Designing a nanobody against a polyketide cyclase family protein

A leucine near the end of the target's last helix offers a hydrophobic foothold on a stretch otherwise rich in charged side chains. The target is the polyketide cyclase / dehydrase and lipid transport protein of Kibdelosporangium aridum, possibly a single domain of it. All structures and binding effects described here are computed, not measured.

Target sequence: MFICHRTREVRAGVQRVFEYLADFHNLPEYFGQMPLSKAWFCVDQSGRCVRWGSQTSPYAGVLAPRRDHGSTIVDIEVHTEEAVDEEFCRTLDATLEHIADEVEVRSLRAAS

Starting nanobody: EVQLVESGGGLVRAGGSLRLSCAASLRTFTFSDHDTGWFRQDPGKEREFVAAIYASDGSTSYPDSVKGRFTISKDNARNAVYLQMNNLKPEDTAVYYCAVVVTNPRGDKMKLYWGQGTQVTVSS

Folding the sequences together gives this model.
């Protein structure tokens, strides 16, 4: 069992971050670099997270925003039975960076 | 990479006024082409939207909490953005951040760049 866990600060409210993650229209934007053929996605409203996995790949993951001292921190955690290298774990940083950038831009533009 | 510097913060009595300014460190950057906004944050609280001015048509947006008291403006000749804050209240006390939307050179990503903030303190 191998685990990659990455975090990223988002300068926006936790609910706004969750609403972005939970909207299935946004999945191609933040999961576009992941090989998710035959993937399933599940939005957990009460747990405020998005979970995902694949029938053809041993990868499963969770994306969860959490409040931290007036900021939002987004956690991504990927579980796999294959050995992962640091390059794979670093691709998760790109996913988180996209989430942060997009949500922050939307916090200014959605007010129009 | 653009860096933003806010100025004009300070201590003021309730009912007073302040004008915040936002300047860019990069001389090739012009505010005229970029959506710009102001946000504020108290310790331990979430960052709150305060004002925006949009590059496409120059329109502005404000939440009800500051509407009628705060005015965002852009001075293209001076390459600056301002926040005029009138009739200040103790609840306006916060660190104020300028922010701009920038599209990367390839045109496929947008990012919000933040200033380091300026403190505004309103005493009763």

Residues are numbered sequentially along each chain, not by an antibody scheme. In the starting model, the binder's framework residue Phe39 rests against that leucine, target Leu108, while binder Phe49 meets target Ala111 and binder Trp114 hydrogen bonds to target Glu104. From CDR2, Tyr54 and Ser61 hydrogen bond to the target backbone at Leu108 and Ala111, respectively. CDR1 supplies Asp35, which forms a salt bridge with target Arg109, and CDR3 places Val101 and Leu112 against target Val105.

Each design edits the parent sequence, meaning the best binder sequence so far.

The first design carries Y54I, which is predicted to be very harmful. Isoleucine removes the tyrosine ring and its hydrogen bond to the backbone of target Leu108, and the binder can no longer be placed reliably. A short, branched side chain probably cannot reach the helix as the ring does.

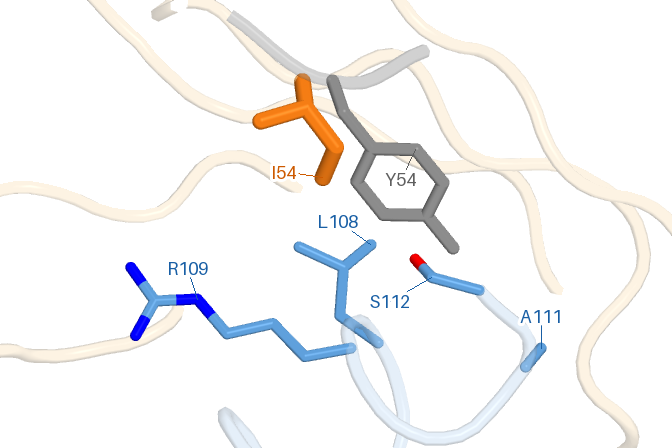
Y54I beside target Leu108, Arg109, Ala111 and Ser112, with the old side chain in gray, the new one in orange and target residues in blue. Here and below, any dashes link polar atoms that lie close in one sampled model; some don't hold up in repeat predictions, and the text doesn't count them.

The pair D33G/V102I is predicted to be helpful. Neither position, one in CDR1 and one in CDR3, touches the target consistently before or after, so contacts do not explain the gain. The binder does shift on the target, which suggests an indirect effect of loop shape. Both edits enter the parent sequence.

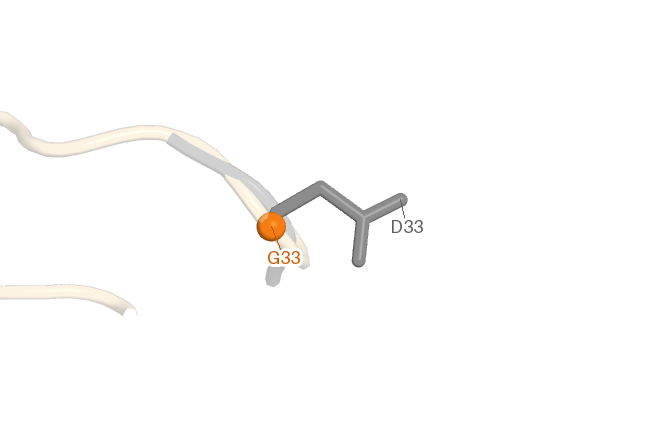
D33G, with no target residue near enough to draw.

In CDR2, Y54L/S61A is predicted to be strongly harmful. In the parent sequence, Tyr54 lies against target Leu108 and bonds to its backbone, while Ser61 bonds to the backbone of target Ala111. Neither new side chain can form a hydrogen bond, and no dependable complex emerges. This design cannot separate the two effects.

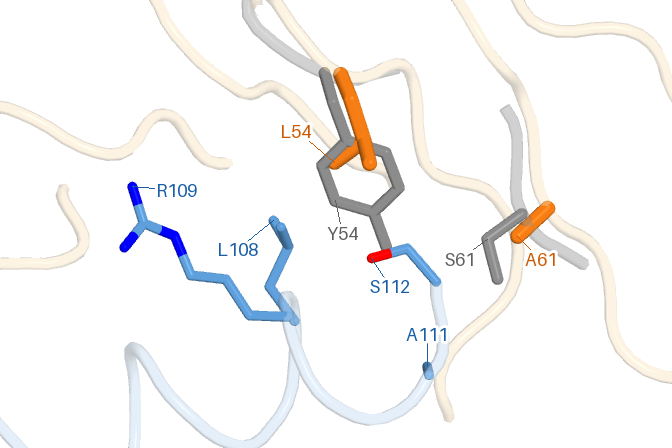
Y54L/S61A near target Leu108, Arg109, Ala111 and Ser112.

The CDR3 edits P105S/K111V are predicted to do great harm. Binder Pro105 has no lasting target contact, whereas Lys111 lies against target Asp101, and with both replaced the binding position is uncertain. Losing a positive charge beside an acid could be responsible, as could losing proline's restraint on the loop.

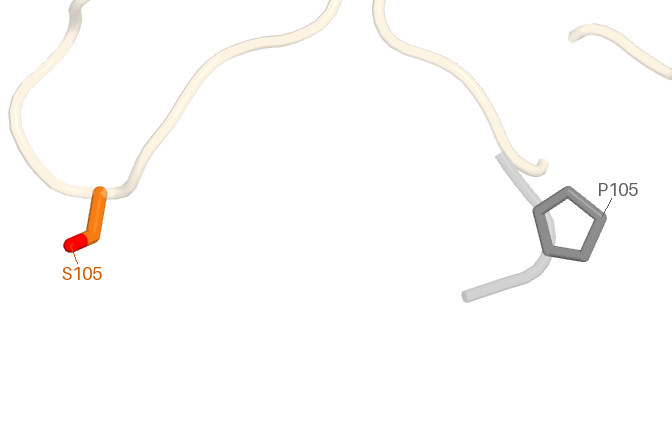
P105S overlaid on the parent's pose, with no target residue in drawing range.

For L112F, the prediction is very harmful. Binder Leu112 fits against target Glu104 and Val105, but the phenylalanine variant finds no convincing fit. Both side chains are hydrophobic, so the likely difficulty is shape: a broad, rigid ring may not settle where leucine does.

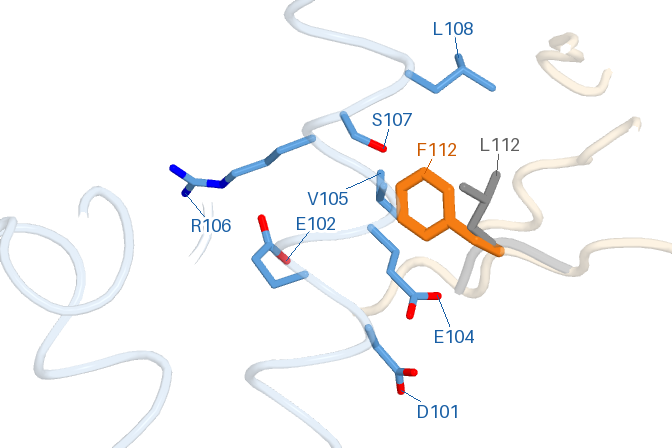
L112F overlaid on the parent's pose, near target Glu104, Val105 and Leu108.

On its own, Y54L is predicted to be strongly harmful. The tyrosine's contact and hydrogen bond with target Leu108 give way to an unresolved complex, so this edit is damaging even with binder Ser61 intact. Leucine and isoleucine fare alike here, suggesting that hydrophobic character alone is insufficient.

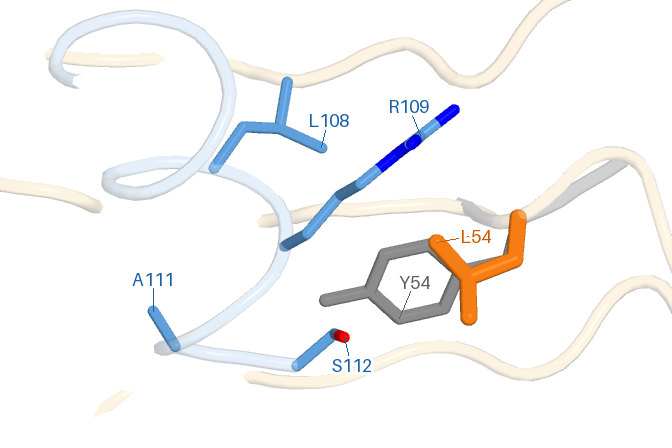
Y54L beside target Leu108, Arg109, Ala111 and Ser112.

The edit K109R is predicted to be helpful. Binder Lys109 has no regular partner, but the arginine forms salt bridges with target Glu97 and Asp101 and leans on target His98. The charge is unchanged, so the gain probably comes from arginine's longer reach and its flat guanidinium group, which can engage both acids. Although binder Met110 loses its contact with target Arg109, the edit joins the parent sequence.

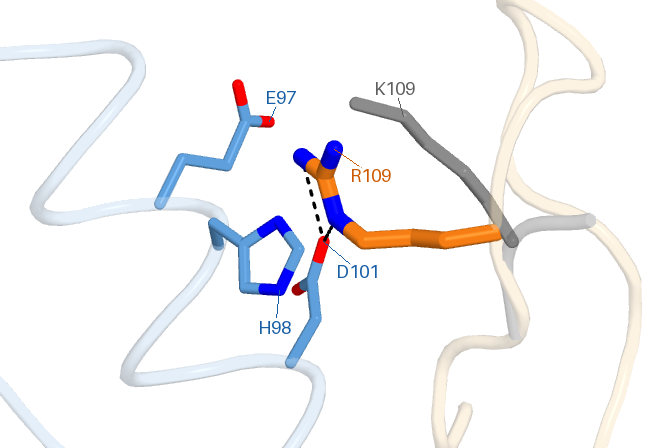
K109R with target Glu97, His98 and Asp101.

Together, D35E/Y54D are predicted to be very harmful. The first edit lengthens the acid that pairs with target Arg109, and the second replaces the ring against target Leu108 with a small, charged group. No reliable arrangement results. Aspartate seems a poor neighbor for leucine, though either edit could contribute.

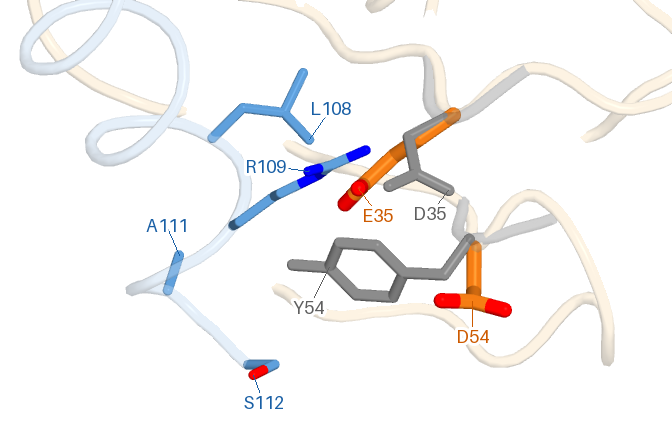
D35E/Y54D overlaid on the parent's pose, near target Leu108, Arg109, Ala111 and Ser112.

The design with D35K/V101F is predicted to be severely harmful. Lysine puts a positive charge where binder Asp35 pairs with target Arg109, and phenylalanine adds bulk where binder Val101 meets target Val105 and Leu108. Repulsion and crowding are both plausible, but the modelled complex is too uncertain to distinguish them.

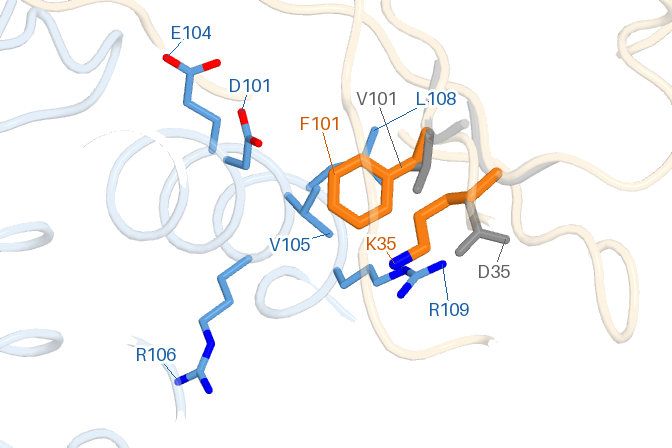
D35K/V101F overlaid on the parent's pose, near target Val105, Leu108 and Arg109.

The combination Y54W/V101L is predicted to be helpful. Tryptophan gives up the tyrosine's hydrogen bond but spreads over target Leu108, Ala111 and Ser112, suggesting that a broad aromatic surface matters more here than that bond. Binder Leu101 keeps valine's contact with target Val105, though not with Leu108.

Elsewhere, binder Lys111 gains a salt bridge with target Asp101, and binder Arg47 comes against target Arg11. Binder Asp35 loses its salt bridge to target Arg109, and binder Ala52 parts from target Leu108. Both edits pass into the parent sequence, although this design alone cannot divide the credit.

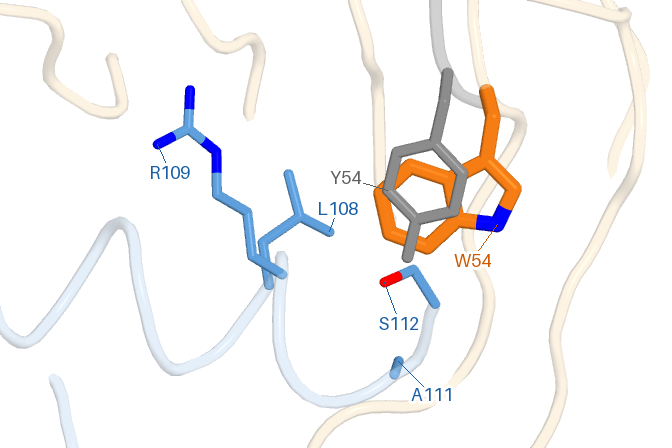
Y54W beside target Leu108, Arg109, Ala111 and Ser112.

Next, R109V/L112I is predicted to be very harmful. Valine cannot reproduce the salt bridges from binder Arg109 to target Glu97 and Asp101. Isoleucine reshapes binder residue 112, which in the parent sequence touches target Glu104, Val105 and Leu108. With both patches altered, the binder has no clear placement.

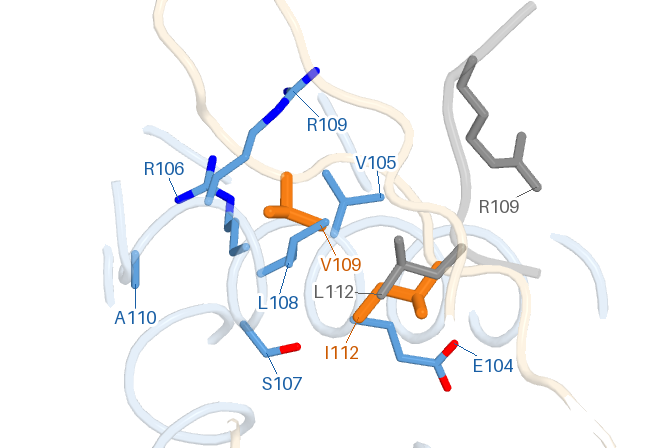
R109V/L112I overlaid on the parent's pose, with target Glu104, Val105 and Leu108 among the residues drawn.

With L101G/L112V, the predicted effect is strongly harmful. Both binder leucines contact target Val105, and these edits remove one side chain and shorten the other. The complex becomes poorly defined, perhaps because too little hydrophobic surface remains to cover the helix, or because glycine loosens CDR3.

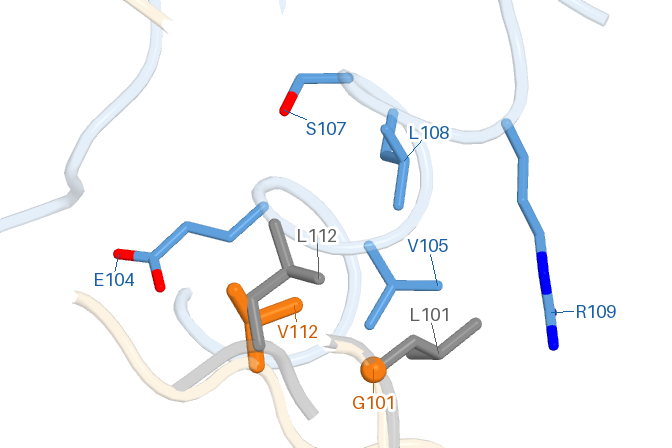
L101G/L112V overlaid on the parent's pose, near target Glu104, Val105 and Leu108.

The reversion W54Y is predicted to be harmful. Tyrosine recovers its hydrogen bond to target Leu108, and binder Asp35 again pairs with target Arg109. However, tryptophan's coverage of target Leu108, Ala111 and Ser112 disappears, as does a hydrogen bond from binder Glu46 to the backbone of target Val14. With binder Leu101 held constant, the larger ring appears to be worth more than the restored polar contacts, and Trp54 stays.

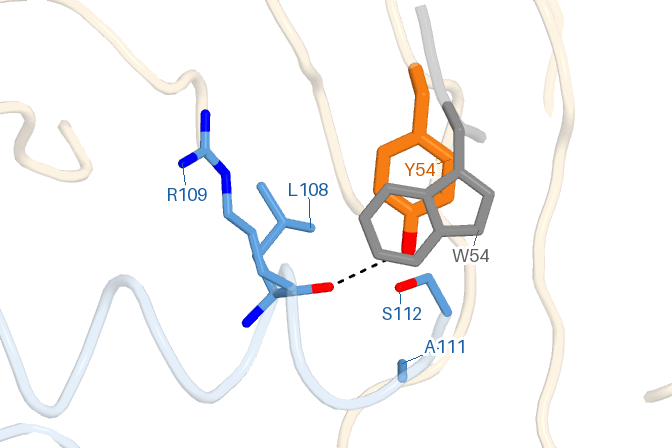
W54Y beside target Leu108, Arg109, Ala111 and Ser112.

The pair W54Y/R109P is predicted to be very harmful. Besides giving up the tryptophan at the helix end, it removes the arginine that engages target Glu97, His98 and Asp101, leaving no trustworthy binding geometry. The damage exceeds that of W54Y alone, which implicates the proline edit, through lost salt bridges, a constrained backbone or both.

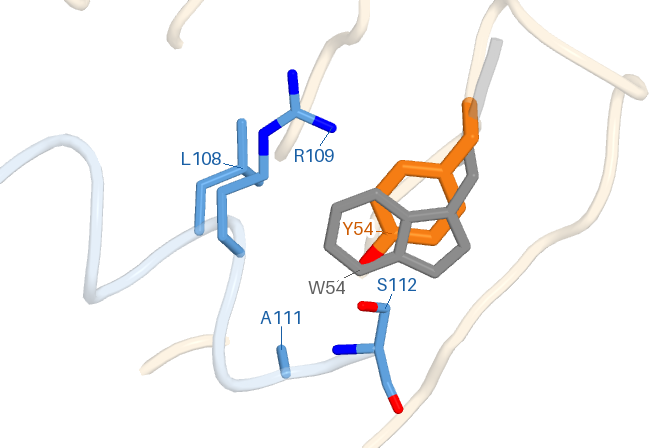
The W54Y edit of this pair, with target Leu108, Arg109, Ala111 and Ser112.

For W54Y/L101Y, the prediction is severely harmful. Tyrosines replace the tryptophan over target Leu108 and the leucine against target Val105, and the binder no longer docks convincingly. Since W54Y alone costs less, binder Tyr101 probably adds to the damage. An aromatic ring may be too bulky there, consistent with the earlier design containing V101F.

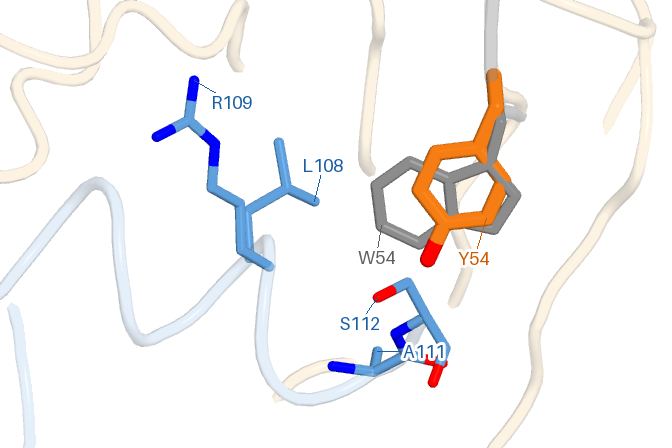
W54Y overlaid on the parent's pose, near target Leu108, Arg109, Ala111 and Ser112.

The edits L101M/L112M are predicted to be strongly harmful. The binder's leucines together cover target Glu104, Val105 and Leu108, whereas the methionine version yields no dependable interface. Methionine is similar in size but unbranched and more flexible, so leucine's shape probably matters at one or both positions.

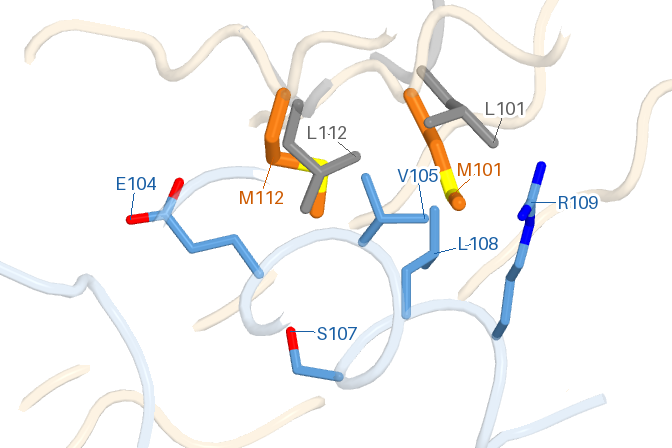
L101M/L112M overlaid on the parent's pose, near target Glu104, Val105 and Leu108.

Taken alone, L112I is predicted to be very harmful. It only moves a branch closer to the backbone, yet the fit against target Glu104, Val105 and Leu108 can no longer be modelled with confidence. This suggests a tight shape requirement, and shows that L112I would suffice to explain the outcome of R109V/L112I.

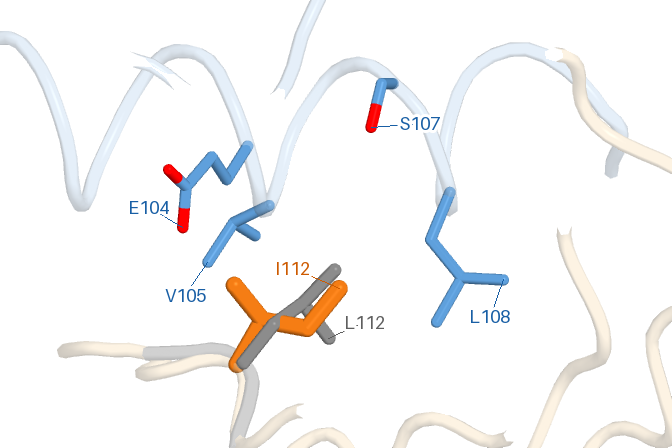
L112I overlaid on the parent's pose, beside target Glu104, Val105, Ser107 and Leu108.

The best design overall carries D33G/Y54W/V101L/V102I/K109R. It is predicted to be a large improvement on the start, with moderate confidence in its modelled interface.

Final nanobody: EVQLVESGGGLVRAGGSLRLSCAASLRTFTFSGHDTGWFRQDPGKEREFVAAIWASDGSTSYPDSVKGRFTISKDNARNAVYLQMNNLKPEDTAVYYCAVLITNPRGDRMKLYWGQGTQVTVSS

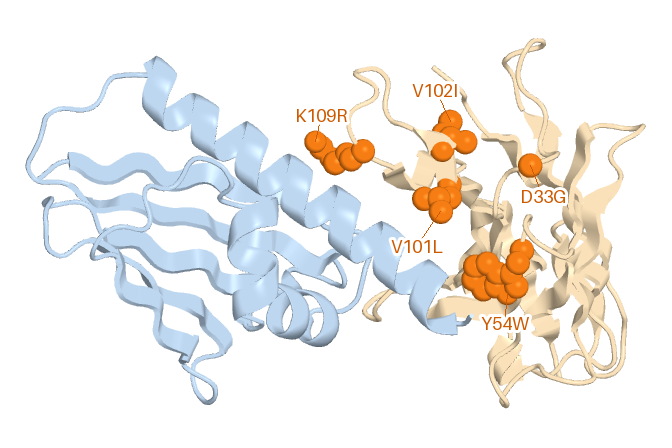
The final complex, with the target in pale blue, the binder in pale orange and side chains that differ from the start as orange spheres.

The predictions favor a binder that follows the target's last helix, matching its acidic stretch with positive charge and its far end with hydrophobic surface. At binder position 109 they prefer arginine to lysine for reaching target Glu97 and Asp101, with binder Lys111 also pairing with that aspartate. At binder position 54 they favor a large aromatic side chain, tryptophan ahead of tyrosine, over target Leu108, Ala111 and Ser112.

Between these patches, they favor leucine at binder position 112 and accommodate valine or leucine at 101, both against target Val105. Binder Phe39, Glu46, Arg47, Phe49, Ser61 and Trp114 complete the modelled interface, though none is tested alone. Binder Gly33 and Ile102 are favored as a pair, without steady target contact.

The changes to avoid, by these predictions, are aliphatic side chains at binder position 54 and replacements of Leu112, even by isoleucine. Evidence from combined edits also argues against aspartate at 54, glycine or aromatic rings at 101, and removing the positive charges at 109 and 111. The salt bridge from binder Asp35, by contrast, appears expendable when tryptophan covers the end of the helix.